Side-chain changes in an antibody against a cytokinin phosphoribohydrolase

The starting design was an antibody Fv set against a largely helical face of cytokinin riboside 5'-monophosphate phosphoribohydrolase from flowering plants (Mesangiospermae), possibly just one domain of it. All structures and outcomes here come from computed predictions of the interface, not from measurement.

Target sequence: MARQADAFIALPGGYGTLEELLEVITWAQLGIHDKPVGLLNVDGYYNSLLSFIDKAVDEGFIAPSARHIIVSAQNAQELLSKLEV

Starting design: VH: EVQLQQSGAELVKPGASVKLSCTASGFGFKGKPMHWVKQRPEQGLEWIGRIDTENGETKYDPKFQGKATITADTSSNAAYLQLSSLTSEDTAVYFCARGYDFFMYWGQGTLVTVSS VL: DIVLTQSPASLAVSLGQRATISCRASESLDYKGNSMLHWYQQKPGQPPKLLIYRADILKSGIPTRFSGSGSRTDFTLTINPVEADDVATYYCQQLSEESSAFGGGTKLEIK

Backbone model:
């Protein structure tokens, strides 16, 4: 993922992908960038992660406004469309 | 695990008022938005309003302005729905629900029956 | 005020077949790339149960035969294959800081 693109996109991946994903989300929270962070959620790969994040919002560990940093879609065409808005 | 427990069924007369409760257990109550939803028999769901338990702020659907009053008590981890000037149109199951962007948790529902 | 129109009002589907339920919003439900449209299942005598949130995210514990799609104003819930346990009423919901609305519901039956 690159901070100078119009958006950041995480493909399905392991711990390295998750580390980079969380890093760019934190950059957005700190105001370092204002670009959306996209998750390519093929076959629901990220459903459990998104569920955990939404539970964390409900429990108060993540501000509700910070949840909207993340955008997801089940295929690349839909994800790119969501990121262009 | 968060659980929302609602008060028992109510049978009330037209013109009276009723106050329903929804008590949260599990992780924290304060700072969590609590919502109320109405469902008349064999009908769909209608959002009544919500309360922000951090600062007590409320928002209501215009159809329920003057009918419904939502309050919360953080010391008892409870939200309340008061319905005033009851009519037969108020006969319904009332649900409480919790969530910021969608309703993650729901109470079991409280039946209010307004008899003529 | 946002109005959600669900169609059809009722649907009869054979076991093993696909059921498709539509929800149309009177204005866009997209907020910063997130579609704020959610799907619930309700069986008689029970509270609604969340199935899909933000249009296409499957709630943890919900079978993968449930899926959602759509954005802006047009949304779809798909059940494929339909099983006997899926007999219920399905609702779409919009929720914002200001208000919430539900669709009128779609009753799914097995024919």
């Amino acid at each position: 993922m690159a901070r100078q693109a119009d958006a950041f996109i995480a493909l399905p991946g392991g711990y390295g992908t998750l580390e980079e994903l969380l890093e760019v989300i934190t950059w957005a929270q700190l105001g370092i960038h204002d670009k959306p962070v996209g998750l390519l959620n093929v076959d629901g790969y990220y459903n459990s992660l998104l569920s955990f994040i939404d539970k964390a919002v409900d429990e108060g560990f993540i501000a509700p406004s910070a949840r909207h940093i993340i955008v997801s879609a089940q295929n690349a065409q839909e994800l790119l469309s969501k990121l262009e808005v | 695990e968060v659980q929302l427990q609602q008060s028992g069924a109510e049978l009330v007369k037209p013109g009276a008022s009723v106050k329903l409760s929804c008590t949260a257990s599990g992780f924290g109550f304060k700072g969590k938005p609590m919502h109320w939803v109405k469902q008349r028999p064999e009908q769909g769901l209608e959002w009544i309003g919500r309360i922000d338990t951090e600062n007590g702020e409320t928002k209501y659907d215009p159809k329920f302005q003057g009918k419904a009053t939502i309050t919360a008590d953080t010391s008892s981890n409870a939200a309340y729905l008061q319905l005033s000037s009851l009519t037969s149109e108020d006969t319904a199951v009332y649900f409480c629900a919790r969530g910021y962007d969608f309703f993650m948790y729901w109470g079991q529902g409280t039946l209010v029956t307004v008899s003529s | 005020d946002i109005v959600l129109t669900q169609s059809p009002a009722s649907l009869a589907v054979s076991l093993g077949q696909r059921a498709t339920i539509s929800c149309r919003a009177s204005e866009s439900l997209d907020y910063k790339g997130n579609s704020m449209l959610h799907w619930y299942q309700q069986k008689p005598g029970q509270p609604p149960k969340l199935l899909i949130y933000r249009a296409d995210i499957l709630k943890s514990g919900i079978p993968t035969r449930f899926s959602g799609s759509g954005s802006r104003t047009d949304f779809t819930l798909t059940i494929n294959p339909v099983e006997a346990d899926d007999v219920a009423t399905y609702y779409c919901q919009q929720l914002s800081e200001e208000s919430s609305a539900f669709g009128g519901g779609t009753k799914l039956e097995i024919k």

Numbering is sequential along each chain. H: and L: mark the antibody's heavy and light chains, and unprefixed residues belong to the target.

The heavy chain lay along the helical stretch from Asp54 to Glu59, where H:Arg98 formed a salt bridge with Asp58 and H:Phe102 and H:Met104 packed against Asp54. From the light chain, L:Tyr53 hydrogen-bonded to Asp54 and L:Arg54 paired with its charge. CDR-L1 covered His68 and reached the strand at Ile70, while L:Asp56 met Gln74 and Lys82. Each variant was built on, and compared with, the best design so far, called the working design.

1. L:Met36→Tyr (CDR-L1) with L:Arg54→Trp (CDR-L2) was predicted to be detrimental to binding. The methionine had only grazed His68, but the arginine had formed a salt bridge with Asp54 and lain against Arg67. Tryptophan cannot supply that charge, which may explain the loss, although the variant could not be placed reliably enough to read new contacts.

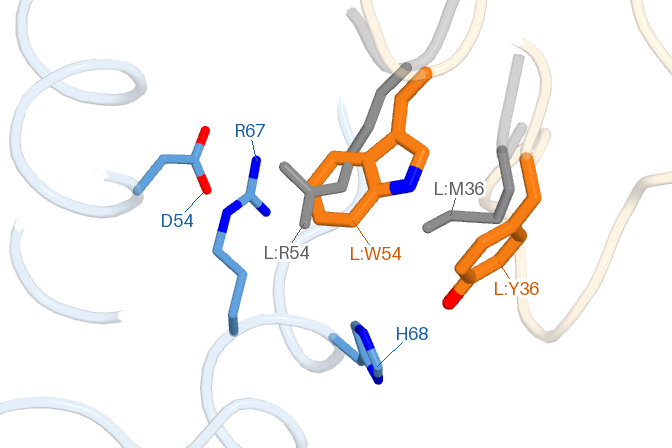
L:Arg54→Trp and L:Met36→Tyr near Asp54, Arg67 and His68, with old side chains in gray, new ones in orange and target residues in blue. Only one of the repeated predictions is pictured each time, with dashes for its possible hydrogen bonds; a bond that most other predictions lack is treated as absent in the text.

2. In the variant with H:Lys32→His (CDR-H1) and L:Ile57→Ser (CDR-L2), modelled recognition of the target was much poorer. The lysine had rested on acidic Asp58 and Glu59, and the isoleucine on Leu50. No dependable pose emerged, but giving up both a positive charge and a hydrophobic contact was a plausible cause.

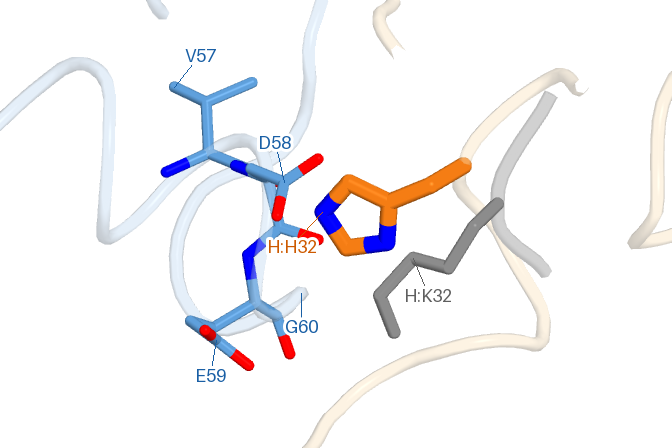
H:Lys32→His near Val57, Asp58, Glu59 and Gly60, with the variant laid onto the earlier design's pose.

3. Once H:Phe27→Ala (CDR-H1), H:Met104→Tyr (CDR-H3), L:Lys32→Thr (CDR-L1) and L:Arg54→Asn were in the sequence, expected affinity was lower. H:Phe27 had packed on Glu59 and Phe61, H:Met104 on Asp54, Lys55 and Asp58, and L:Lys32 on His68. The charge partner of Asp54 was also removed again. With the new pose uncertain, no single mutation could be blamed.

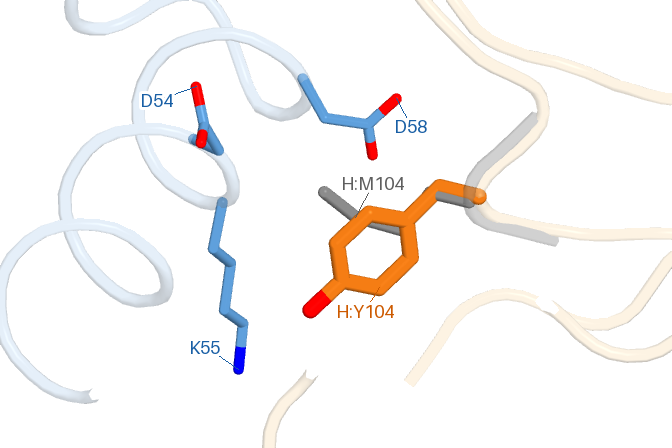
H:Met104→Tyr beside Asp54, Lys55 and Asp58.

4. The binder was changed by H:Phe27→Tyr, L:Tyr31→Leu (CDR-L1), and L:Asp56→Glu and L:Ser60→Tyr (both CDR-L2). What followed for predicted binding was impairment. Glutamate kept the charge that had paired with Lys82 but lengthened its reach, leucine removed a ring from His68, and tyrosine added bulk near Ser51. Any of these might have disturbed the fit, and the model gave no trustworthy placement.

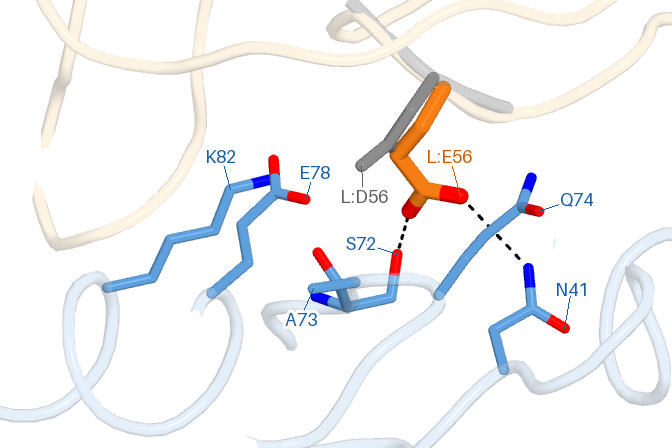
L:Asp56→Glu among Ser72, Ala73, Gln74, Glu78 and Lys82.

5. The pair H:Pro33→Val (CDR-H1) and L:Lys59→Trp (CDR-L2) outperformed the working design in the prediction. Neither original residue had held a steady contact, nor did the valine, but the tryptophan packed on Ser51. A broad ring covering the helix was the likelier source of the gain, though it was not tested alone. H:Lys32 lost its packing on Asp58 and Glu59, and H:Tyr100 on Asp58. Both mutations were carried forward.

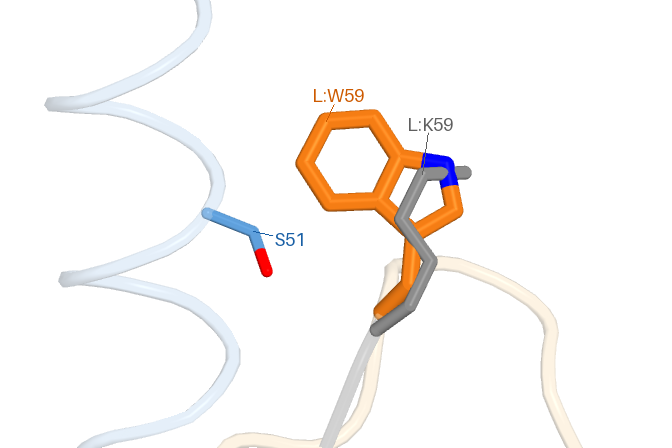
L:Lys59→Trp beside Ser51.

6. Relative to the working design, L:Gly33→Arg (CDR-L1) made the antibody a better predicted binder. Glycine had scarcely reached Val71 and Lys82, whereas arginine packed on Pro36 in a loop and Val71 in the strand. These partners are nonpolar, so the long hydrocarbon stem of arginine probably contributed. This lone mutation was kept.

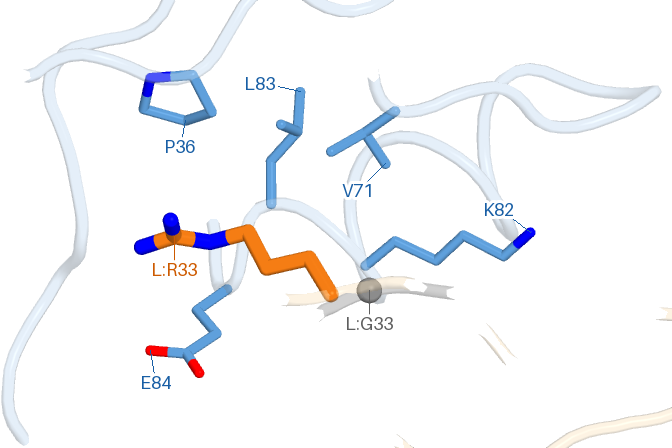
L:Gly33→Arg near Pro36, Val71, Lys82, Leu83 and Glu84.

7. H:Asp101→Glu (CDR-H3), L:Tyr31→Arg, L:Arg54→Tyr and L:Trp59→Phe were together likely to be detrimental to binding. The glutamate and L:Asn34 gained hydrogen bonds to His68, but L:Arg31 failed to hold the tyrosine's contact there. L:Tyr54 packed on Arg67 and His68 with no salt bridge to Asp54, and the smaller L:Phe59 left Lys55 and only brushed Ser51. The gains at His68 apparently could not offset these losses.

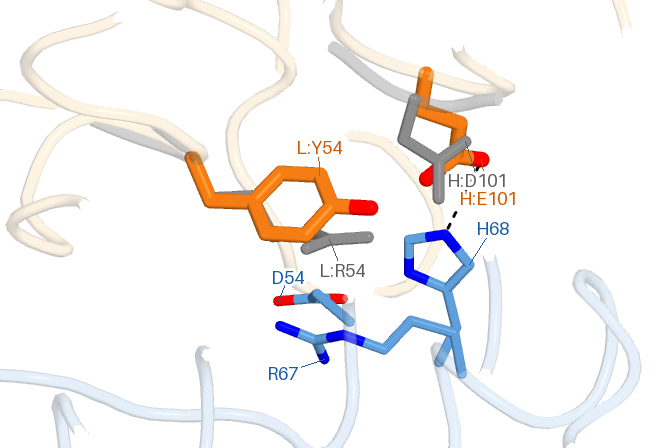
L:Arg54→Tyr and H:Asp101→Glu around Asp54, Arg67 and His68.

8. In the variant with L:Tyr31→Phe and L:Leu58→Asn (CDR-L2), computed recognition was essentially intact. Phenylalanine packed on His68 as tyrosine had, and asparagine, like leucine, only skimmed Asn47. The unchanged contacts fitted the outcome, and the working design stayed as it was.

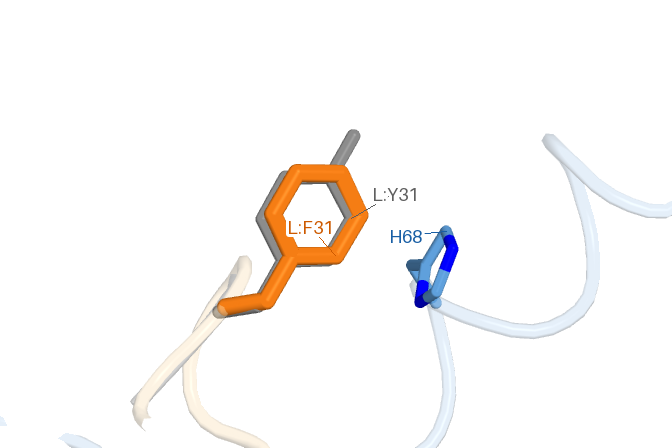
L:Tyr31→Phe next to His68.

9. Once L:Lys32→Gln and L:Arg33→Trp were introduced, predicted affinity fell. Glutamine still packed on His68, and tryptophan kept Pro36 and Val71 while adding Val85, although L:Asp56 lost its packing on Gln74. The contacts did not clearly explain the decline. Both mutations removed positive charge from CDR-L1, which may have mattered.

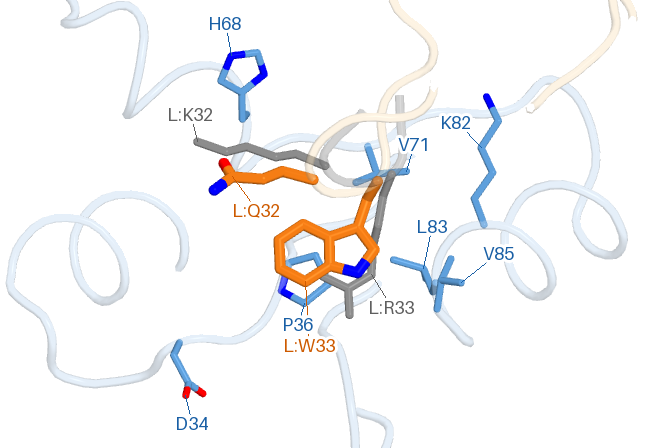
L:Arg33→Trp and L:Lys32→Gln near Pro36, His68, Val71 and Val85.

10. The binder was changed by L:Tyr31→Phe alone. What followed for modelled binding was little or no net effect. The ring still lay against His68, suggesting that the tyrosine hydroxyl was dispensable. The mutation was not adopted here.

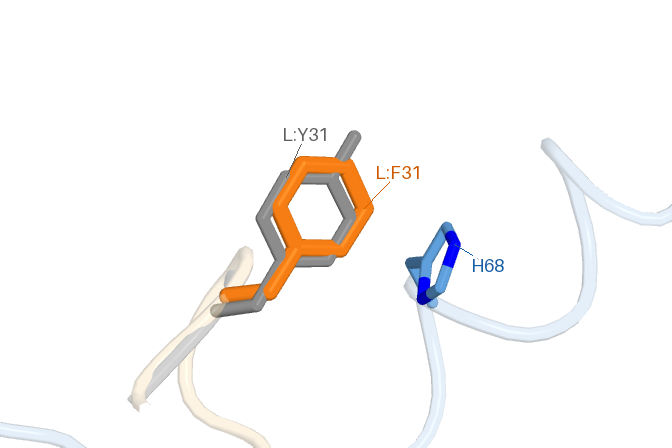
L:Tyr31→Phe shown with His68.

11. The pair H:Asp101→Phe and L:Arg54→His underperformed the working design in the prediction. Phenylalanine packed on Pro64, Arg67 and His68, where aspartate had made only glancing contact. Histidine, shorter than arginine and mostly uncharged, lost the salt bridge to Asp54 and hardly reached Arg67. The added packing seemed a poor trade for that charge pair.

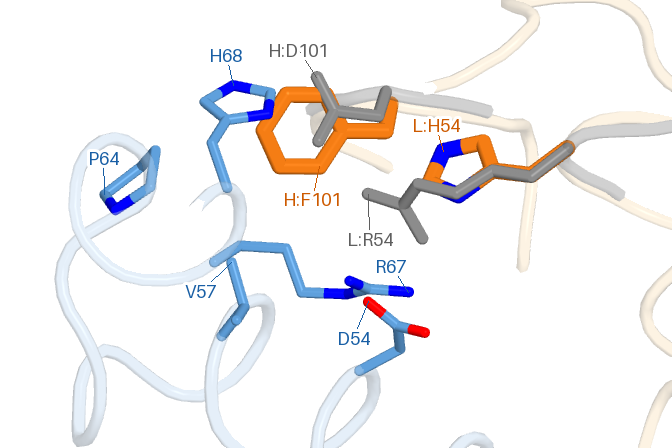
H:Asp101→Phe and L:Arg54→His near Asp54, Pro64, Arg67 and His68.

12. Relative to the working design, H:Arg98→Tyr and H:Phe102→His (both CDR-H3), with L:Arg33→Gly and L:Ser60→Arg, made a far poorer predicted binder. H:Arg98 had by now bridged both Asp58 and Glu59, and H:Phe102 had covered Asp54. No reliable pose was found. Removing those salt bridges while undoing the gain of variant 6 probably accounted for much of the drop.

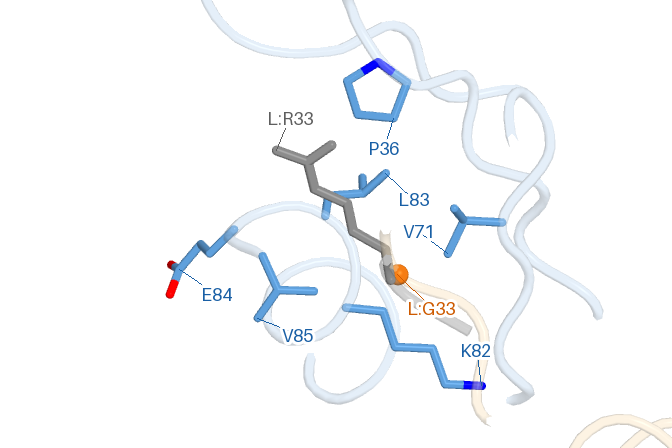
L:Arg33→Gly near Pro36, Val71, Lys82 and Leu83.

13. H:Tyr100→Val (CDR-H3), L:Tyr31→Phe, L:Tyr53→Thr (framework) and L:Leu58→Asn were together predicted to be beneficial for binding. Valine kept the contact with Pro64 and added Val57, a good nonpolar match. Threonine gave up the tyrosine's hydrogen bonds to Asp54 and the backbone of Leu50 and Ser51, yet L:Trp59 now packed on Asp54 and L:Ile57 on Asn47. H:Asp101 also came near the like charge of Asp54. Since the other two mutations had been neutral in variant 8, the smaller residues at H:100 and L:53 may have let the loops settle closer. All four were carried forward.

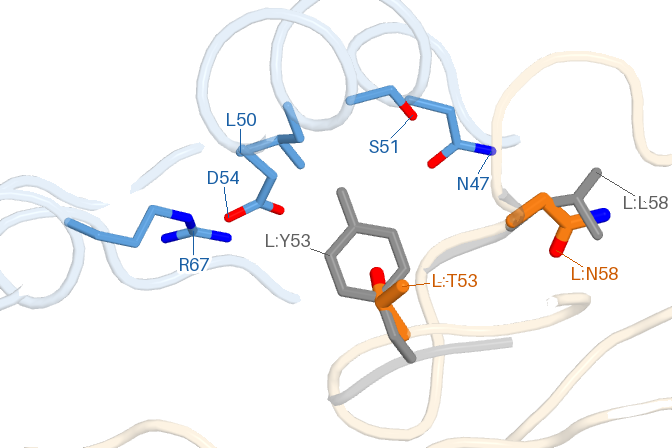
L:Tyr53→Thr and L:Leu58→Asn near Asn47, Leu50, Ser51 and Asp54.

14. In the variant with L:Leu29→Val (CDR-L1) and L:Met36→Glu, modelled recognition was about as before. Position L:29 had no steady contact either way, and glutamate grazed His68 as methionine had. L:Ser60 lost its backbone hydrogen bond to Ser51 at no evident cost. Neither mutation was kept.

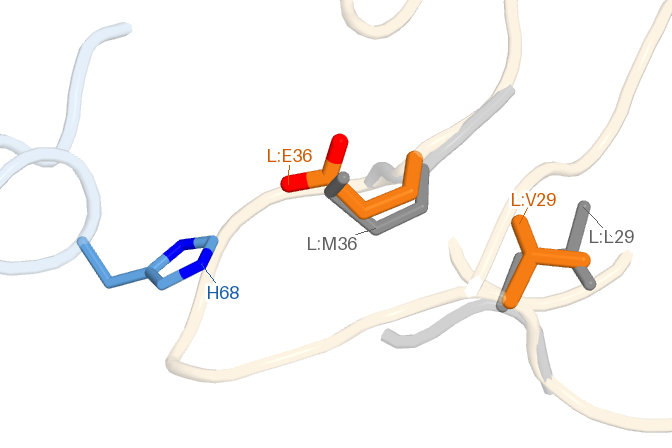
L:Met36→Glu and L:Leu29→Val, drawn with His68.

15. Once H:Arg98→Ile, H:Phe102→Tyr, L:Phe31→Met and L:Asn34→Tyr (CDR-L1) were in place, expected affinity was much lower. Isoleucine lost the salt bridges to Asp58 and Glu59. L:Tyr34 exchanged a hydrogen bond to the Ile70 backbone for one to His68, on which L:Met31 still packed. H:Tyr102 gained a hydrogen bond to Asp54, but L:Trp59 slipped off that residue and H:Val100 off Val57. As in variant 12, the missing arginine was a leading suspect.

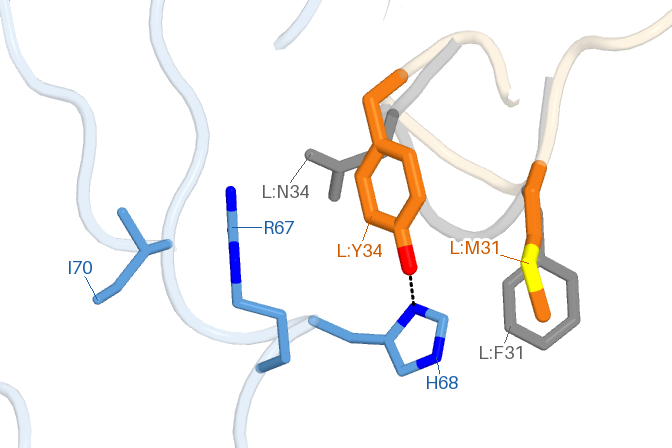
L:Asn34→Tyr and L:Phe31→Met near Arg67, His68 and Ile70.

16. The binder was changed by L:Met36→Glu and L:Ser100→Gly (CDR-L3). What followed for predicted binding was no appreciable change. Glutamate again only skimmed His68, and L:100 made no steady contact before or after. L:Asn34 gained a hydrogen bond to the Ser72 backbone while L:Ser60 lost its bond to Ser51. The working design was retained.

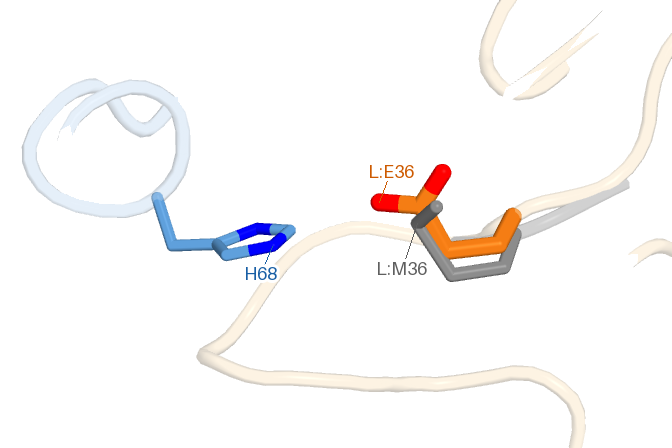
L:Met36→Glu beside His68.

17. The set H:Asp101→Thr, H:Phe102→Gln, L:Asn58→Ser and L:Trp59→Glu fell far short of the working design in the prediction. Threonine removed a like charge near Asp54 and packed on Val57, and serine stayed marginal at Asn47. However, glutamine scarcely met Asp54, and glutamate replaced the tryptophan's packing on Ser51, Asp54 and Lys55 with a hydrogen bond to Ser51. H:Met104 also left Asp54 and Asp58. Stripping the aromatic cover from this helix was the likely cause.

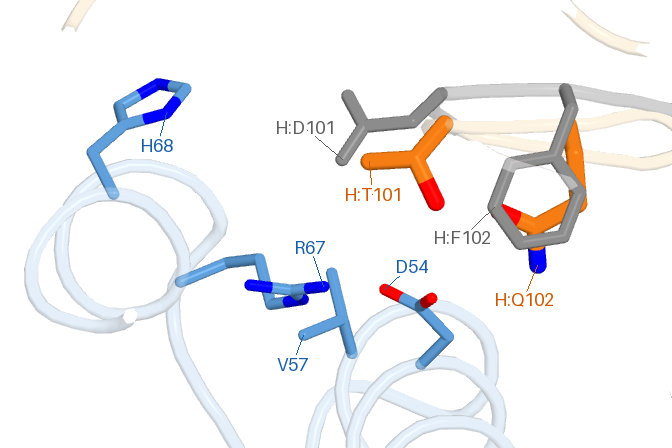
H:Asp101→Thr and H:Phe102→Gln near Asp54, Val57, Arg67 and His68.

18. Relative to the working design, H:Phe103→Pro (CDR-H3) made a roughly equivalent predicted binder. Neither residue held a steady contact, but the neighbours shifted. H:Val100 gained packing and a backbone hydrogen bond at Asp58, while H:Met104 left Asp54 and Lys55 and L:Ser60 lost its bond to Ser51. These changes seemed to cancel, and the proline was not adopted.

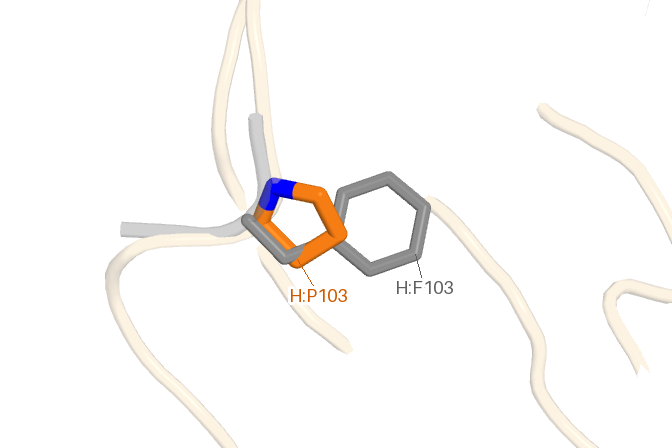
H:Phe103→Pro, with no target residue close enough to be drawn.

The best design overall was variant 13, carrying H:Pro33→Val, H:Tyr100→Val, L:Tyr31→Phe, L:Gly33→Arg, L:Tyr53→Thr, L:Leu58→Asn and L:Lys59→Trp. It was predicted to bind far better than the start, with moderate confidence in its interface.

Final design: VH: EVQLQQSGAELVKPGASVKLSCTASGFGFKGKVMHWVKQRPEQGLEWIGRIDTENGETKYDPKFQGKATITADTSSNAAYLQLSSLTSEDTAVYFCARGVDFFMYWGQGTLVTVSS VL: DIVLTQSPASLAVSLGQRATISCRASESLDFKRNSMLHWYQQKPGQPPKLLITRADINWSGIPTRFSGSGSRTDFTLTINPVEADDVATYYCQQLSEESSAFGGGTKLEIK

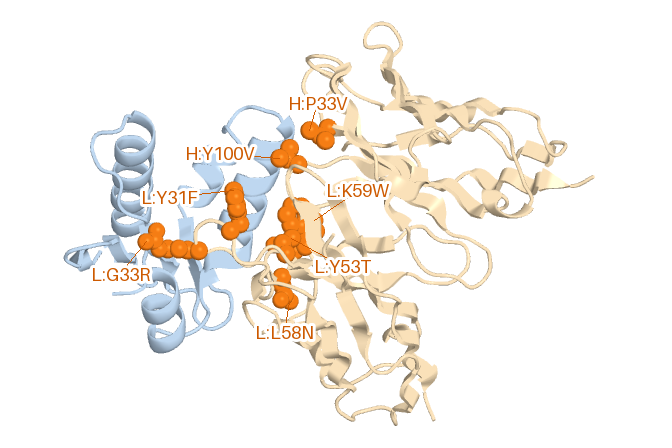
The whole final complex, with the target in pale blue, the binder in pale orange and side chains that differ from the start as orange spheres.

For this target, the predictions favored positive charge facing the acidic helix: arginine at H:98 for Asp58 and Glu59, and at L:54 for Asp54. They also favored broad hydrophobic cover on that helix, from L:Trp59, H:Phe102 and H:Met104, with compact H:Val100 against Val57 and Pro64. At the edge, arginine at L:33 gave the only gain traced to a single mutation, and in the final model it packed on Pro36, Val71 and Leu83 and hydrogen-bonded to the Lys82 backbone. His68 accepted either aromatic ring tried at L:31. The best design also kept L:Asn34 at the Ile70 backbone, L:Asp56 at Lys82 and L:Ile57 on Leu50.

The predictions disfavored variants that replaced those arginines or swapped the helix-covering rings for smaller or polar residues, though such changes always came with others. Extra contacts at His68 did not rescue those variants, and mutations at marginal positions such as L:29 and L:100 brought no computed gain.